Interviewer: The target is a bacterial IrrE N-terminal-like domain-containing protein: MGVKSLSEIRNYLEKVAANHNIEIIWTNKLAPETPPGCSLHYRNIVMNLNWHHPAEISFQLAHEISHILNGDETDICFYHATFTGKHSVEYKANTGAVKLMVPFYCQGVPKETINVYDFMESYEVPSYLDNVVREEVHNYYISNGY

The starting antibody Fv, numbered sequentially along each chain, is: VH: QVQLQESGPGLVKPSETLSLTCTVSGFSVSNGYWHWVRQAPGKGLEWLGVINGGGKTKYNTPFTSRLTISVDTSKNQFSLKLSSVTAADTAVYYCAREKSAALDHWGQGTLVTVSS VL: EIVLTQSPDFQSVTPKEKVTITCRASQSVFVLVHWYQQKPDQSPKLLIKHGEELASGIPSRFSGSGSGTDFTLTINSLEAEDAATYYCQQSFSPLLTFGQGTKLEIK

The predicted pose of the binder on its target:
């Protein structure tokens, strides 16, 4: 059960991208196992509509946006769901994705009803990010006087 | 209605610096990615480099020591300087705008001849 | 550097026939291949972006397909005005590259 629909989170992330001059190129011409990627220099993202885990697509988009917002680059990045070490570019992109999505997910939701597990299941957030998600939810409600 | 127009000398002596300017109209140079591409007579297209409105550049590898691309937002222009030119640098030089990862608008091109 | 290899280098074609030009990338470029038409003494003109999307004002007889490493430009029912040189270009790498070009002539 997700508090926000997949279309709501995608629309939000598309607005985040637009506000940062990031272009998203959606395609259904890639193989189901081909991960999305981005160009940091040109600030564009190629998303795979055929991805074999459709619920994960929103997290993948947030991940690619985070690559561009993080700024230091090898110029080309690909989505990785697996743990690659806390200092890796991919770990930073995954934690940045959580930081983008959690405030939107929590908006308008009472603290006592928020469920981290529902968030992670709804968007297929990699399980190793559990503590990151919990920390960001905690920070959201602290910052908004809860 | 985006238009790009190259300008600059058509003849440059060997060892000197080739200097060109692209004037952009119908779109702010601050909001795009601006490319230089050249074409030697009878040859294919060769990408030289890119600059954005904030001045961030990338240059094709053979040109990193000789090429400078710059942007002047107040004049809505971007420019190319290629130092230490030889006859191999004789080409038609194009400026182009990138949007959506593609070069969607091109200038008319200007021939630059490197000759004694 | 990502090398784009076009095939054929040259083709002489009868009007109204179907023409196919291929572009092979040395590594995957996702869908970030674009096609340009260049007529003699003219600037290149964008035909197809992102492998398949027609650029504004381009006749529907032009189409593109492909992803990964193999891309195709198709001209369905060739017109005399389509005699030109065609280039593919990738923008996956920050260092853009063009194919060597394919020249089409009318028989």
């Amino acid at each position: 059960m997700g508090v926000k629909s997949l279309s709501e989170i995608r629309n939000y992330l598309e607005k985040v991208a637009a506000n940062h001059n990031i272009e998203i190129i959606w395609t259904n011409k890639l193989a189901p196992e081909t991960p999305p990627g981005c160009s940091l220099h040109y600030r564009n993202i190629v998303m795979n509509l055929n991805w074999h885990h459709p619920a994960e697509i929103s997290f993948q988009l947030a991940h690619e946006i985070s690559h561009i917002l993080n700024g230091d680059e090898t110029d080309i990045c690909f989505y990785h769901a697996t743990f690659t070490g806390k200092h890796s570019v991919e770990y930073k992109a995954n934690t940045g994705a959580v930081k983008l999505m959690v405030p939107f997910y929590c908006q308008g939701v009472p603290k006592e009803t928020i469920n981290v597990y529902d968030f992670m299941e709804s968007y297929e957030v990699p399980s190793y990010l559990d503590n990151v998600v919990r920390e960001e939810v905690h920070n959201y409600y602290i910052s908004n006087g809860y | 209605q985006v238009q790009l127009q190259e300008s600059g000398p058509g003849l440059v002596k060997p060892s000197e610096t080739l200097s060109l300017t692209c004037t952009v109209s119908g779109f702010s140079v601050s909001n795009g990615y601006w490319h230089w591409v050249r074409q030697a007579p009878g040859k294919g297209l060769e990408w030289l480099g890119v600059i954005n409105g904030g001045g961030k550049t990338k240059y094709n590898t053979p040109f990193t020591s000789r090429l400078t691309i710059s942007v002047d937002t107040s004049k809505n222009q971007f420019s190319l300087k290629l130092s230490s030119v030889t006859a191999a640098d004789t080409a038609v030089y194009y400026c182009a705008r990138e949007k959506s990862a593609a070069l969607d608008h091109w200038g008319q091109g200007t021939l630059v001849t490197v000759s004694s | 550097e990502i090398v784009l290899t076009q095939s054929p280098d040259f083709q002489s074609v009868t009007p109204k026939e179907k023409v196919t030009i291929t572009c092979r990338a040395s590594q995957s470029v996702f869908v970030l291949v674009h096609w340009y038409q260049q007529k003699p003494d003219q600037s290149p003109k964008l035909l197809i972006k992102h492998g398949e999307e027609l650029a504004s004002g381009i006749p529907s007889r032009f189409s593109g397909s492909g992803s990964g490493t193999d891309f195709t430009l198709t001209i369905n029912s060739l017109e005399a005005e389509d005699a030109a040189t065609y280039y593919c270009q990738q923008s996956f790498s920050p260092l853009l590259t063009f194919g060597q070009g394919t020249k089409l002539e009318i028989k």

Designer: Every structure and binding outcome here is a prediction from a modelled interface, not a measurement.

Interviewer: Heavy Ser100, in CDR-H3, hydrogen-bonds to target Glu23 through both backbone and side chain. After Ser100 to Phe, does the binder attach better?

Designer: Yes, it is predicted to attach better, and this becomes the current lead. Phe keeps the backbone bond and lies against Glu23, though a few contacts with target His41, Tyr42 and Ile76 drop away. Covering more surface here seems worth more than the hydroxyl's bond.

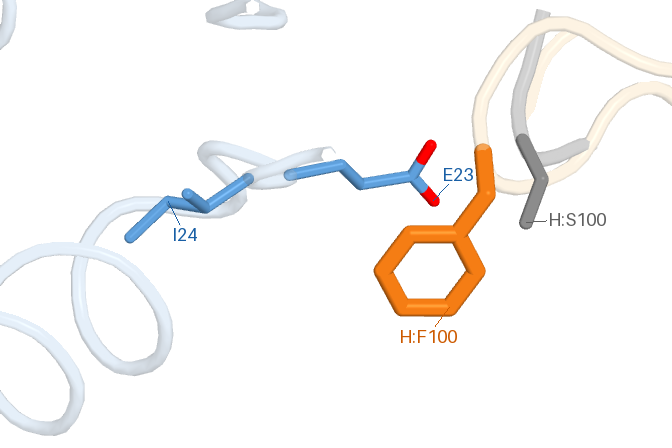
Heavy Ser100 to Phe beside target Glu23 and Ile24, with the old side chain gray, the new one orange and target residues blue. Here and below, any dashes link polar atoms that lie close in one sampled model; the discussion ignores those that don't recur across predictions.

Interviewer: Light Glu52, in CDR-L2, rests against target Lys29 and forms a salt bridge with it. What is your verdict on Glu52 to Ser?

Designer: Strongly unfavourable; predicted binding falls far below the current lead's. No reliable pose emerges, but a short, neutral serine cannot supply the charge pairing, which probably explains the loss.

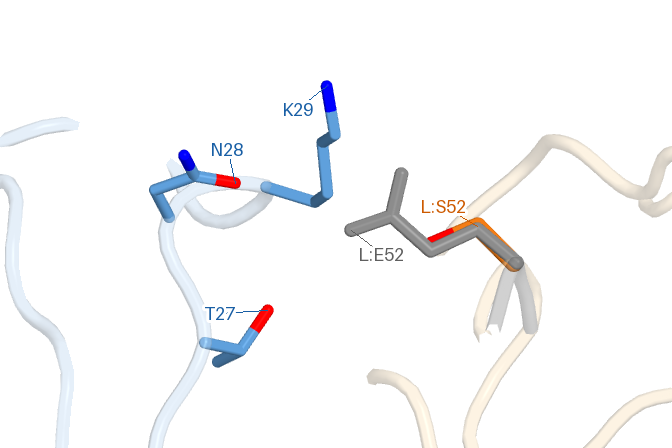
Light Glu52 to Ser, laid onto the earlier pose, near target Thr27, Asn28 and Lys29.

Interviewer: Heavy Ala101, in CDR-H3, only grazes target Glu23, Ile25 and Asn44. Before I order Ala101 to Val, does it hurt binding?

Designer: Yes, modelled binding suffers badly, so Ala stays. The complex is too uncertain to read contacts from. My inference is that the space is too tight for a branched side chain.

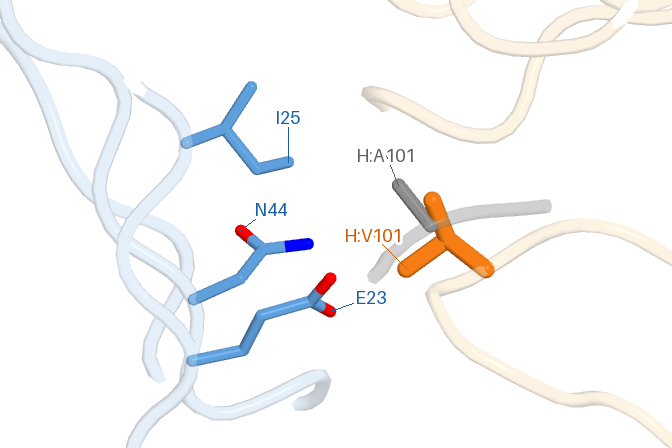
Heavy Ala101 to Val with target Glu23, Ile25 and Asn44.

Interviewer: Light Pro94, in CDR-L3, touches target Asp75 and makes a backbone hydrogen bond to target Tyr42. Good or bad for binding: Pro94 to Ser?

Designer: Bad, by a wide predicted margin, and the current lead stands. There is no dependable pose to explain it. Proline restricts the backbone, and this particular design may rely on that stiffness.

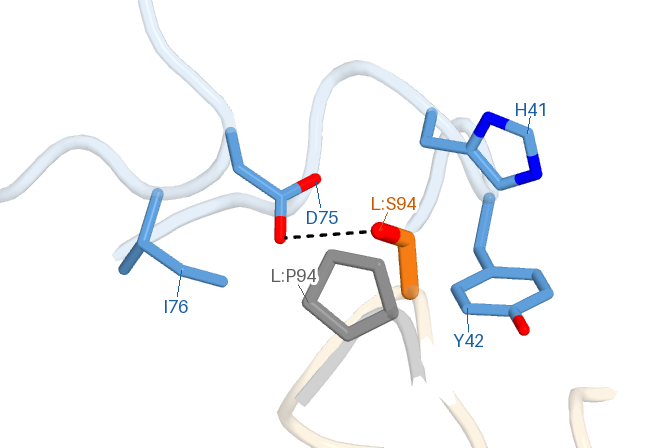
Light Pro94 to Ser with target His41, Tyr42, Asp75 and Ile76.

Interviewer: Light Phe30, in CDR-L1, contacts target Leu30, Thr34 and Phe78, while light His50, in CDR-L2, sits on target Ile25. Is Phe30 to Asn with His50 to Phe a gain, a loss or neutral?

Designer: A large predicted loss, so neither is kept. The binder cannot be placed with confidence. Polar Asn may suit the hydrophobic patch poorly, or Phe may crowd Ile25, but this design cannot separate the two.

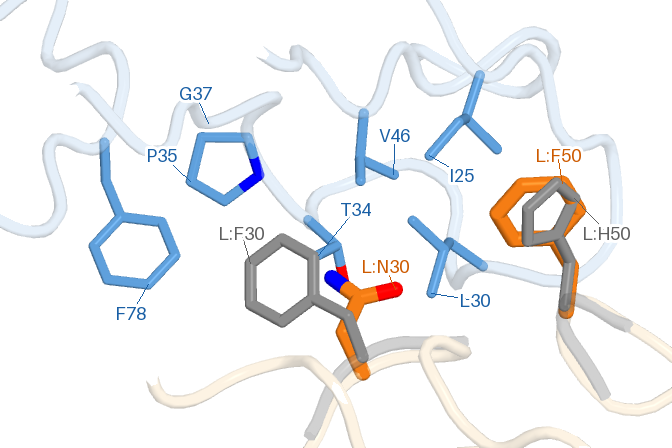
Light Phe30 to Asn and His50 to Phe, laid onto the earlier pose, near target Ile25, Leu30, Thr34 and Phe78.

Interviewer: Light Val31, in CDR-L1, nestles against target Thr27 and Leu30. What is the expected effect of Val31 to Ile?

Designer: It is expected to diminish binding greatly, so Val remains. No trustworthy pose results. Ile is just as apolar and only one carbon larger, which suggests a limit on size.

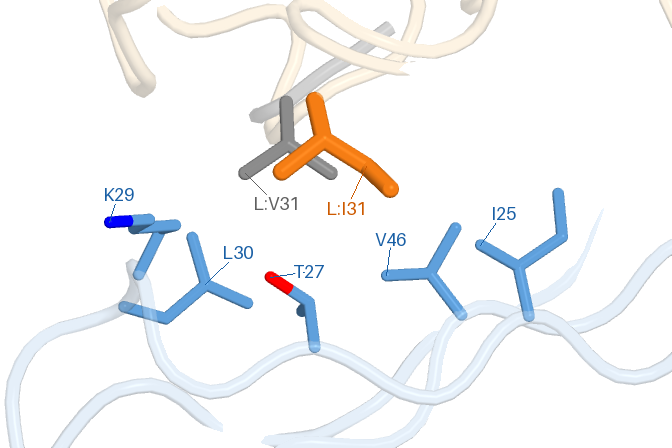
Light Val31 to Ile among target Ile25, Thr27, Lys29, Leu30 and Val46.

Interviewer: Back to light His50 and its contact with target Ile25. With His50 to Val alone, does the binder attach better?

Designer: No, it is predicted to attach far less well, and His is retained. Without a credible pose, I can only suggest that the shorter, branched Val fails to replace the flat ring against Ile25.

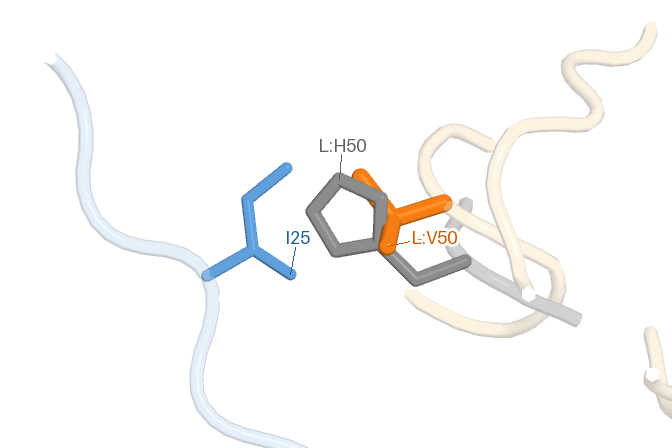
Light His50 to Val beside target Ile25.

Interviewer: Heavy Phe100 lies against target Glu23 and bonds to it through the backbone; light Phe30 meets target Leu30, Thr34 and Phe78. What verdict would you give heavy Phe100 to Met with light Phe30 to Leu?

Designer: Favourable; computed binding goes up, and the current lead now carries both. Met keeps the Glu23 contacts and also reaches target Ile25. Light Leu30 settles against target Leu30 and Val46, and heavy His35 regains contact with target Tyr42. Aliphatic side chains may fit these surfaces more easily than rigid rings, though neither mutation can take the credit alone.

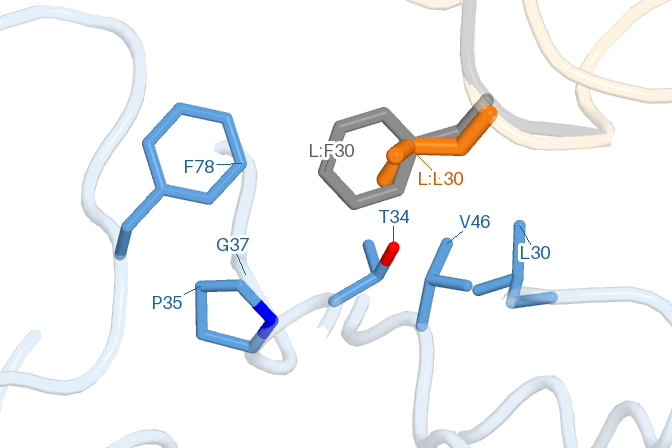
Light Phe30 to Leu with target Leu30, Thr34, Val46 and Phe78.

Interviewer: Heavy Ala101 still just brushes target Glu23, Ile25 and Asn44. Would Ala101 to Thr hurt binding?

Designer: Yes, predicted binding suffers, so the current lead holds. Thr makes the same marginal contacts, while heavy Met100 loses its touch on Ile25. Both Thr and Val branch close to the backbone, so bulk there probably disturbs the loop without adding useful contact.

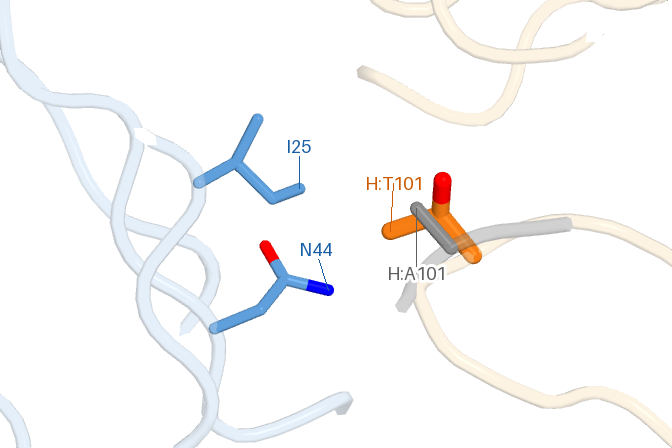
Heavy Ala101 to Thr near target Ile25 and Asn44.

Interviewer: Light Ser93, in CDR-L3, scarcely reaches target Tyr42 and Ile76. Is Ser93 to Met good or bad?

Designer: Neither, according to the prediction, and it is not carried forward. Met leans on Ile76, but heavy His35 loses target Tyr42 and heavy Met100 loses target Ile25. The changes may simply cancel.

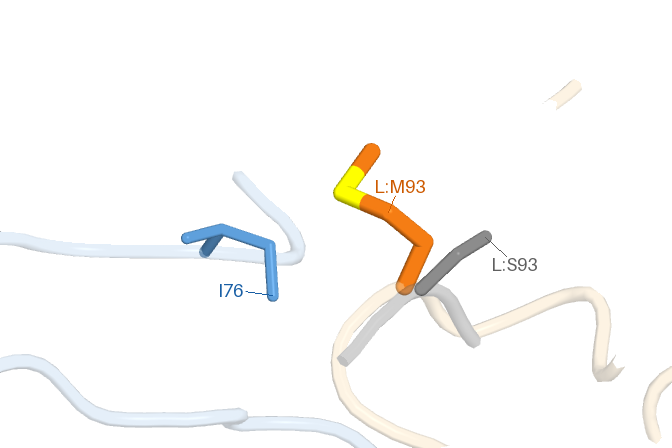
Light Ser93 to Met beside target Ile76.

Interviewer: Also in CDR-L3, light Phe92 covers target Ile76 and Phe78, and light Leu96 presses on target Tyr42. Label Phe92 to Leu with Leu96 to Ile as gain, loss or neutral.

Designer: A predicted loss, so both are dropped. Leu92 keeps Ile76 but misses Phe78, and Ile96 hardly meets Tyr42. Heavy Tyr33, heavy Val50 and light Pro94 pick up contacts with target His41, apparently without compensating. Poorer coverage of the two target rings is the likely cause, though either mutation could dominate.

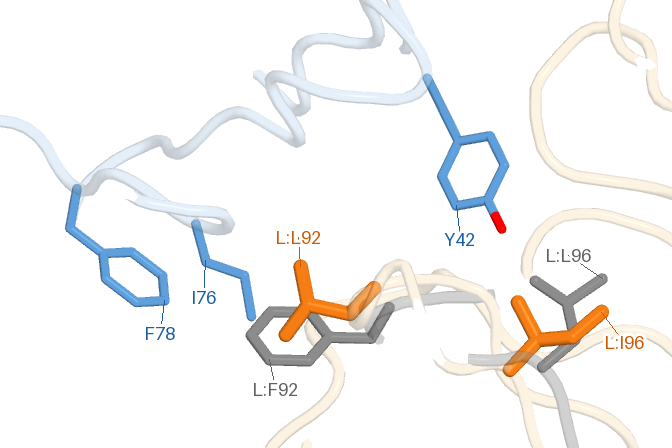
Light Phe92 to Leu and Leu96 to Ile with target Tyr42, Ile76 and Phe78.

Interviewer: Heavy Glu98, in CDR-H3, lies against target Tyr42, with target Glu23 nearby. What effect do you expect from Glu98 to Met?

Designer: It is expected to enhance binding, and this design becomes the current lead. Met preserves the Tyr42 contact, and light Pro94 now touches target His41. The two glutamates probably repelled each other; a neutral side chain of similar length removes that cost and suits the aromatic ring.

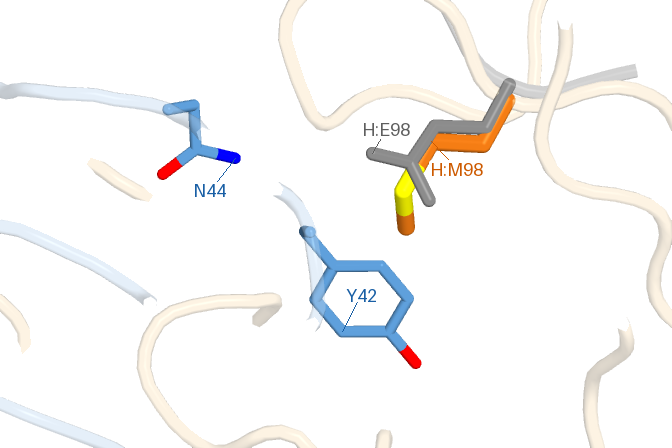
Heavy Glu98 to Met near target Tyr42 and Asn44.

Interviewer: Light Leu30 now contacts target Leu30, Val46 and Phe78, while light Ser93 skims target Tyr42 and Ile76. After light Leu30 to Tyr and Ser93 to Trp, does the binder attach better?

Designer: No, about as before in the model, so the current lead is unchanged. Tyr keeps those contacts, adds target Thr34 and hydrogen-bonds to the backbone of target Pro35. Trp rests on Ile76. Light Leu32 gains target Ile25, while light Pro94 loses target His41. The contacts don't explain why the additions bring no benefit.

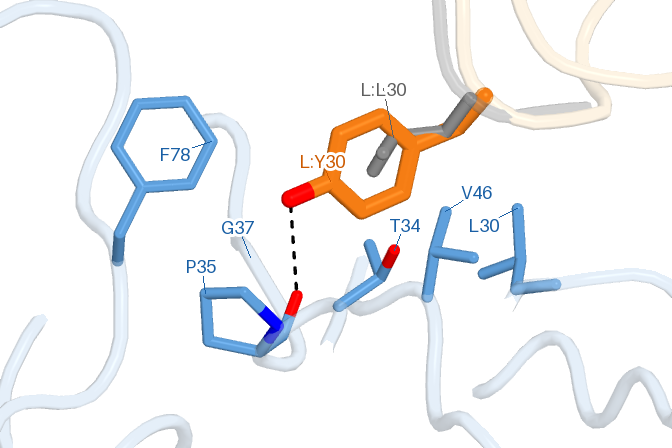
Light Leu30 to Tyr with target Leu30, Thr34, Pro35, Val46 and Phe78.

Interviewer: In the current lead, light Pro94 touches target His41, Asp75 and Ile76 and keeps its backbone bond to target Tyr42. What is the verdict on Pro94 to Ser in this setting?

Designer: Neutral; predicted binding is flat, and Pro stays. Ser retains the His41 contact and Tyr42 bond, and hydrogen-bonds to Asp75 through backbone and side chain. Light Ser93 also bonds to Asp75, and the backbone of light Phe92 to target Ser39, while heavy Tyr33 loses its bond to the Tyr42 backbone. The same mutation was very costly earlier, so perhaps the intervening mutations leave the interface less dependent on a stiff loop.

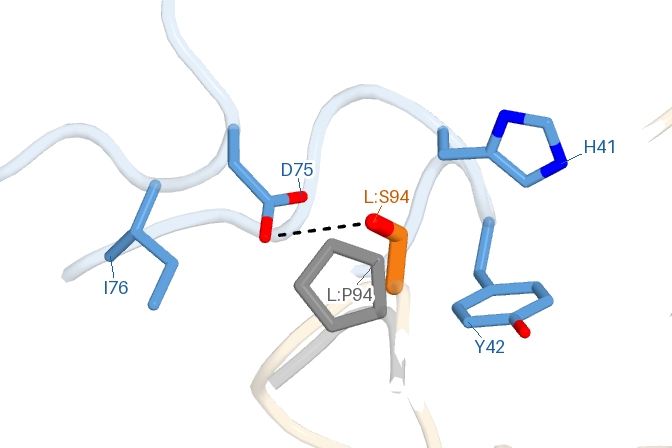
Light Pro94 to Ser among target His41, Tyr42, Asp75 and Ile76.

Interviewer: Light Leu32, in CDR-L1, touches target Val46, and light Glu52 still pairs with target Lys29. Before I order Leu32 to Trp with Glu52 to Thr, does that hurt binding?

Designer: Yes, computed binding suffers, and neither is adopted. Trp contacts target Cys38, Asn44 and Val46 and hydrogen-bonds to Asn44, and light Val31 also reaches Val46. Thr still touches Lys29, but the salt bridge is gone. Heavy Tyr33 loses its bond to target Tyr42, and heavy Lys56 leaves target His41. Losing the charge pair would fit the Ser result at light 52, although Trp may contribute.

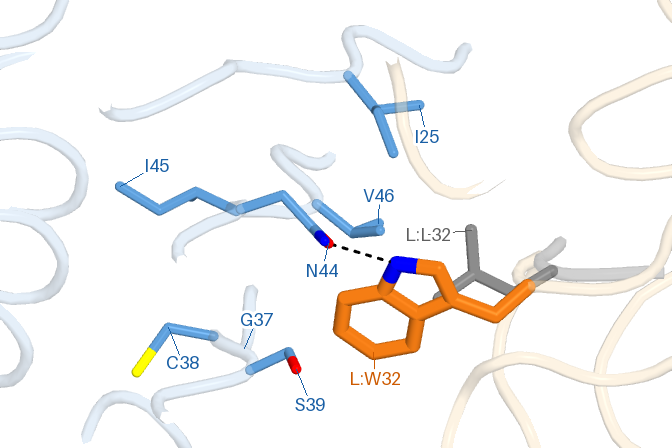
Light Leu32 to Trp with target Ile25, Cys38, Asn44 and Val46.

Interviewer: Which design comes out best overall?

Designer: The one carrying heavy Glu98 to Met, heavy Ser100 to Met and light Phe30 to Leu. It is predicted to bind far better than the start, with a confidently modelled interface. Its sequence is: VH: QVQLQESGPGLVKPSETLSLTCTVSGFSVSNGYWHWVRQAPGKGLEWLGVINGGGKTKYNTPFTSRLTISVDTSKNQFSLKLSSVTAADTAVYYCARMKMAALDHWGQGTLVTVSS VL: EIVLTQSPDFQSVTPKEKVTITCRASQSVLVLVHWYQQKPDQSPKLLIKHGEELASGIPSRFSGSGSGTDFTLTINSLEAEDAATYYCQQSFSPLLTFGQGTKLEIK

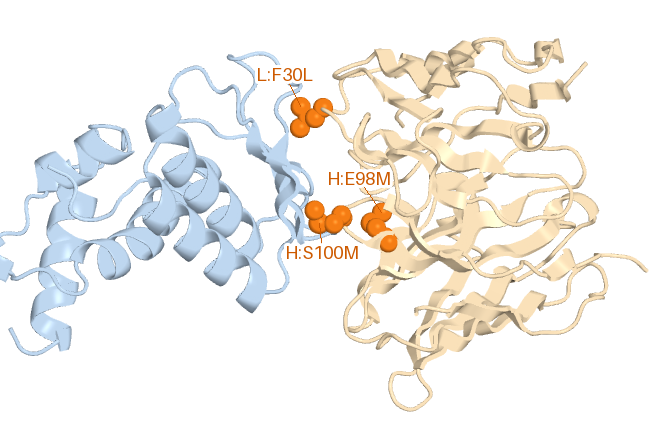
The whole final complex, with the target pale blue, the binder pale orange and side chains that differ from the start as orange spheres.

Interviewer: So what does this target want from a binder?

Designer: The predictions favour well-fitted apolar side chains, supported by charge pairs. Target Tyr42 is surrounded by heavy Tyr33, His35, Val50 and Met98 and light Leu96, with neutral Met preferred to Glu at heavy 98. Heavy Met100 spans target Glu23 and Ile25. Light Leu30, Val31, Leu32 and Phe92 cover the hydrophobic surface of target Leu30, Val46, Ile76 and Phe78. Salt bridges join light Glu52 to target Lys29, heavy Lys58 to target Asp75, and heavy Lys99 to target Glu23.

They also favour keeping heavy 101 small, Val at light 31, His at light 50 and the negative charge at light 52. Pro is the safer choice at light 94, where tolerance of Ser depends on the rest of the design. They argue against placing an acid near target Glu23 or thinning the cover on target Tyr42 and Phe78, and they show no net reward for extra bulk at light 93.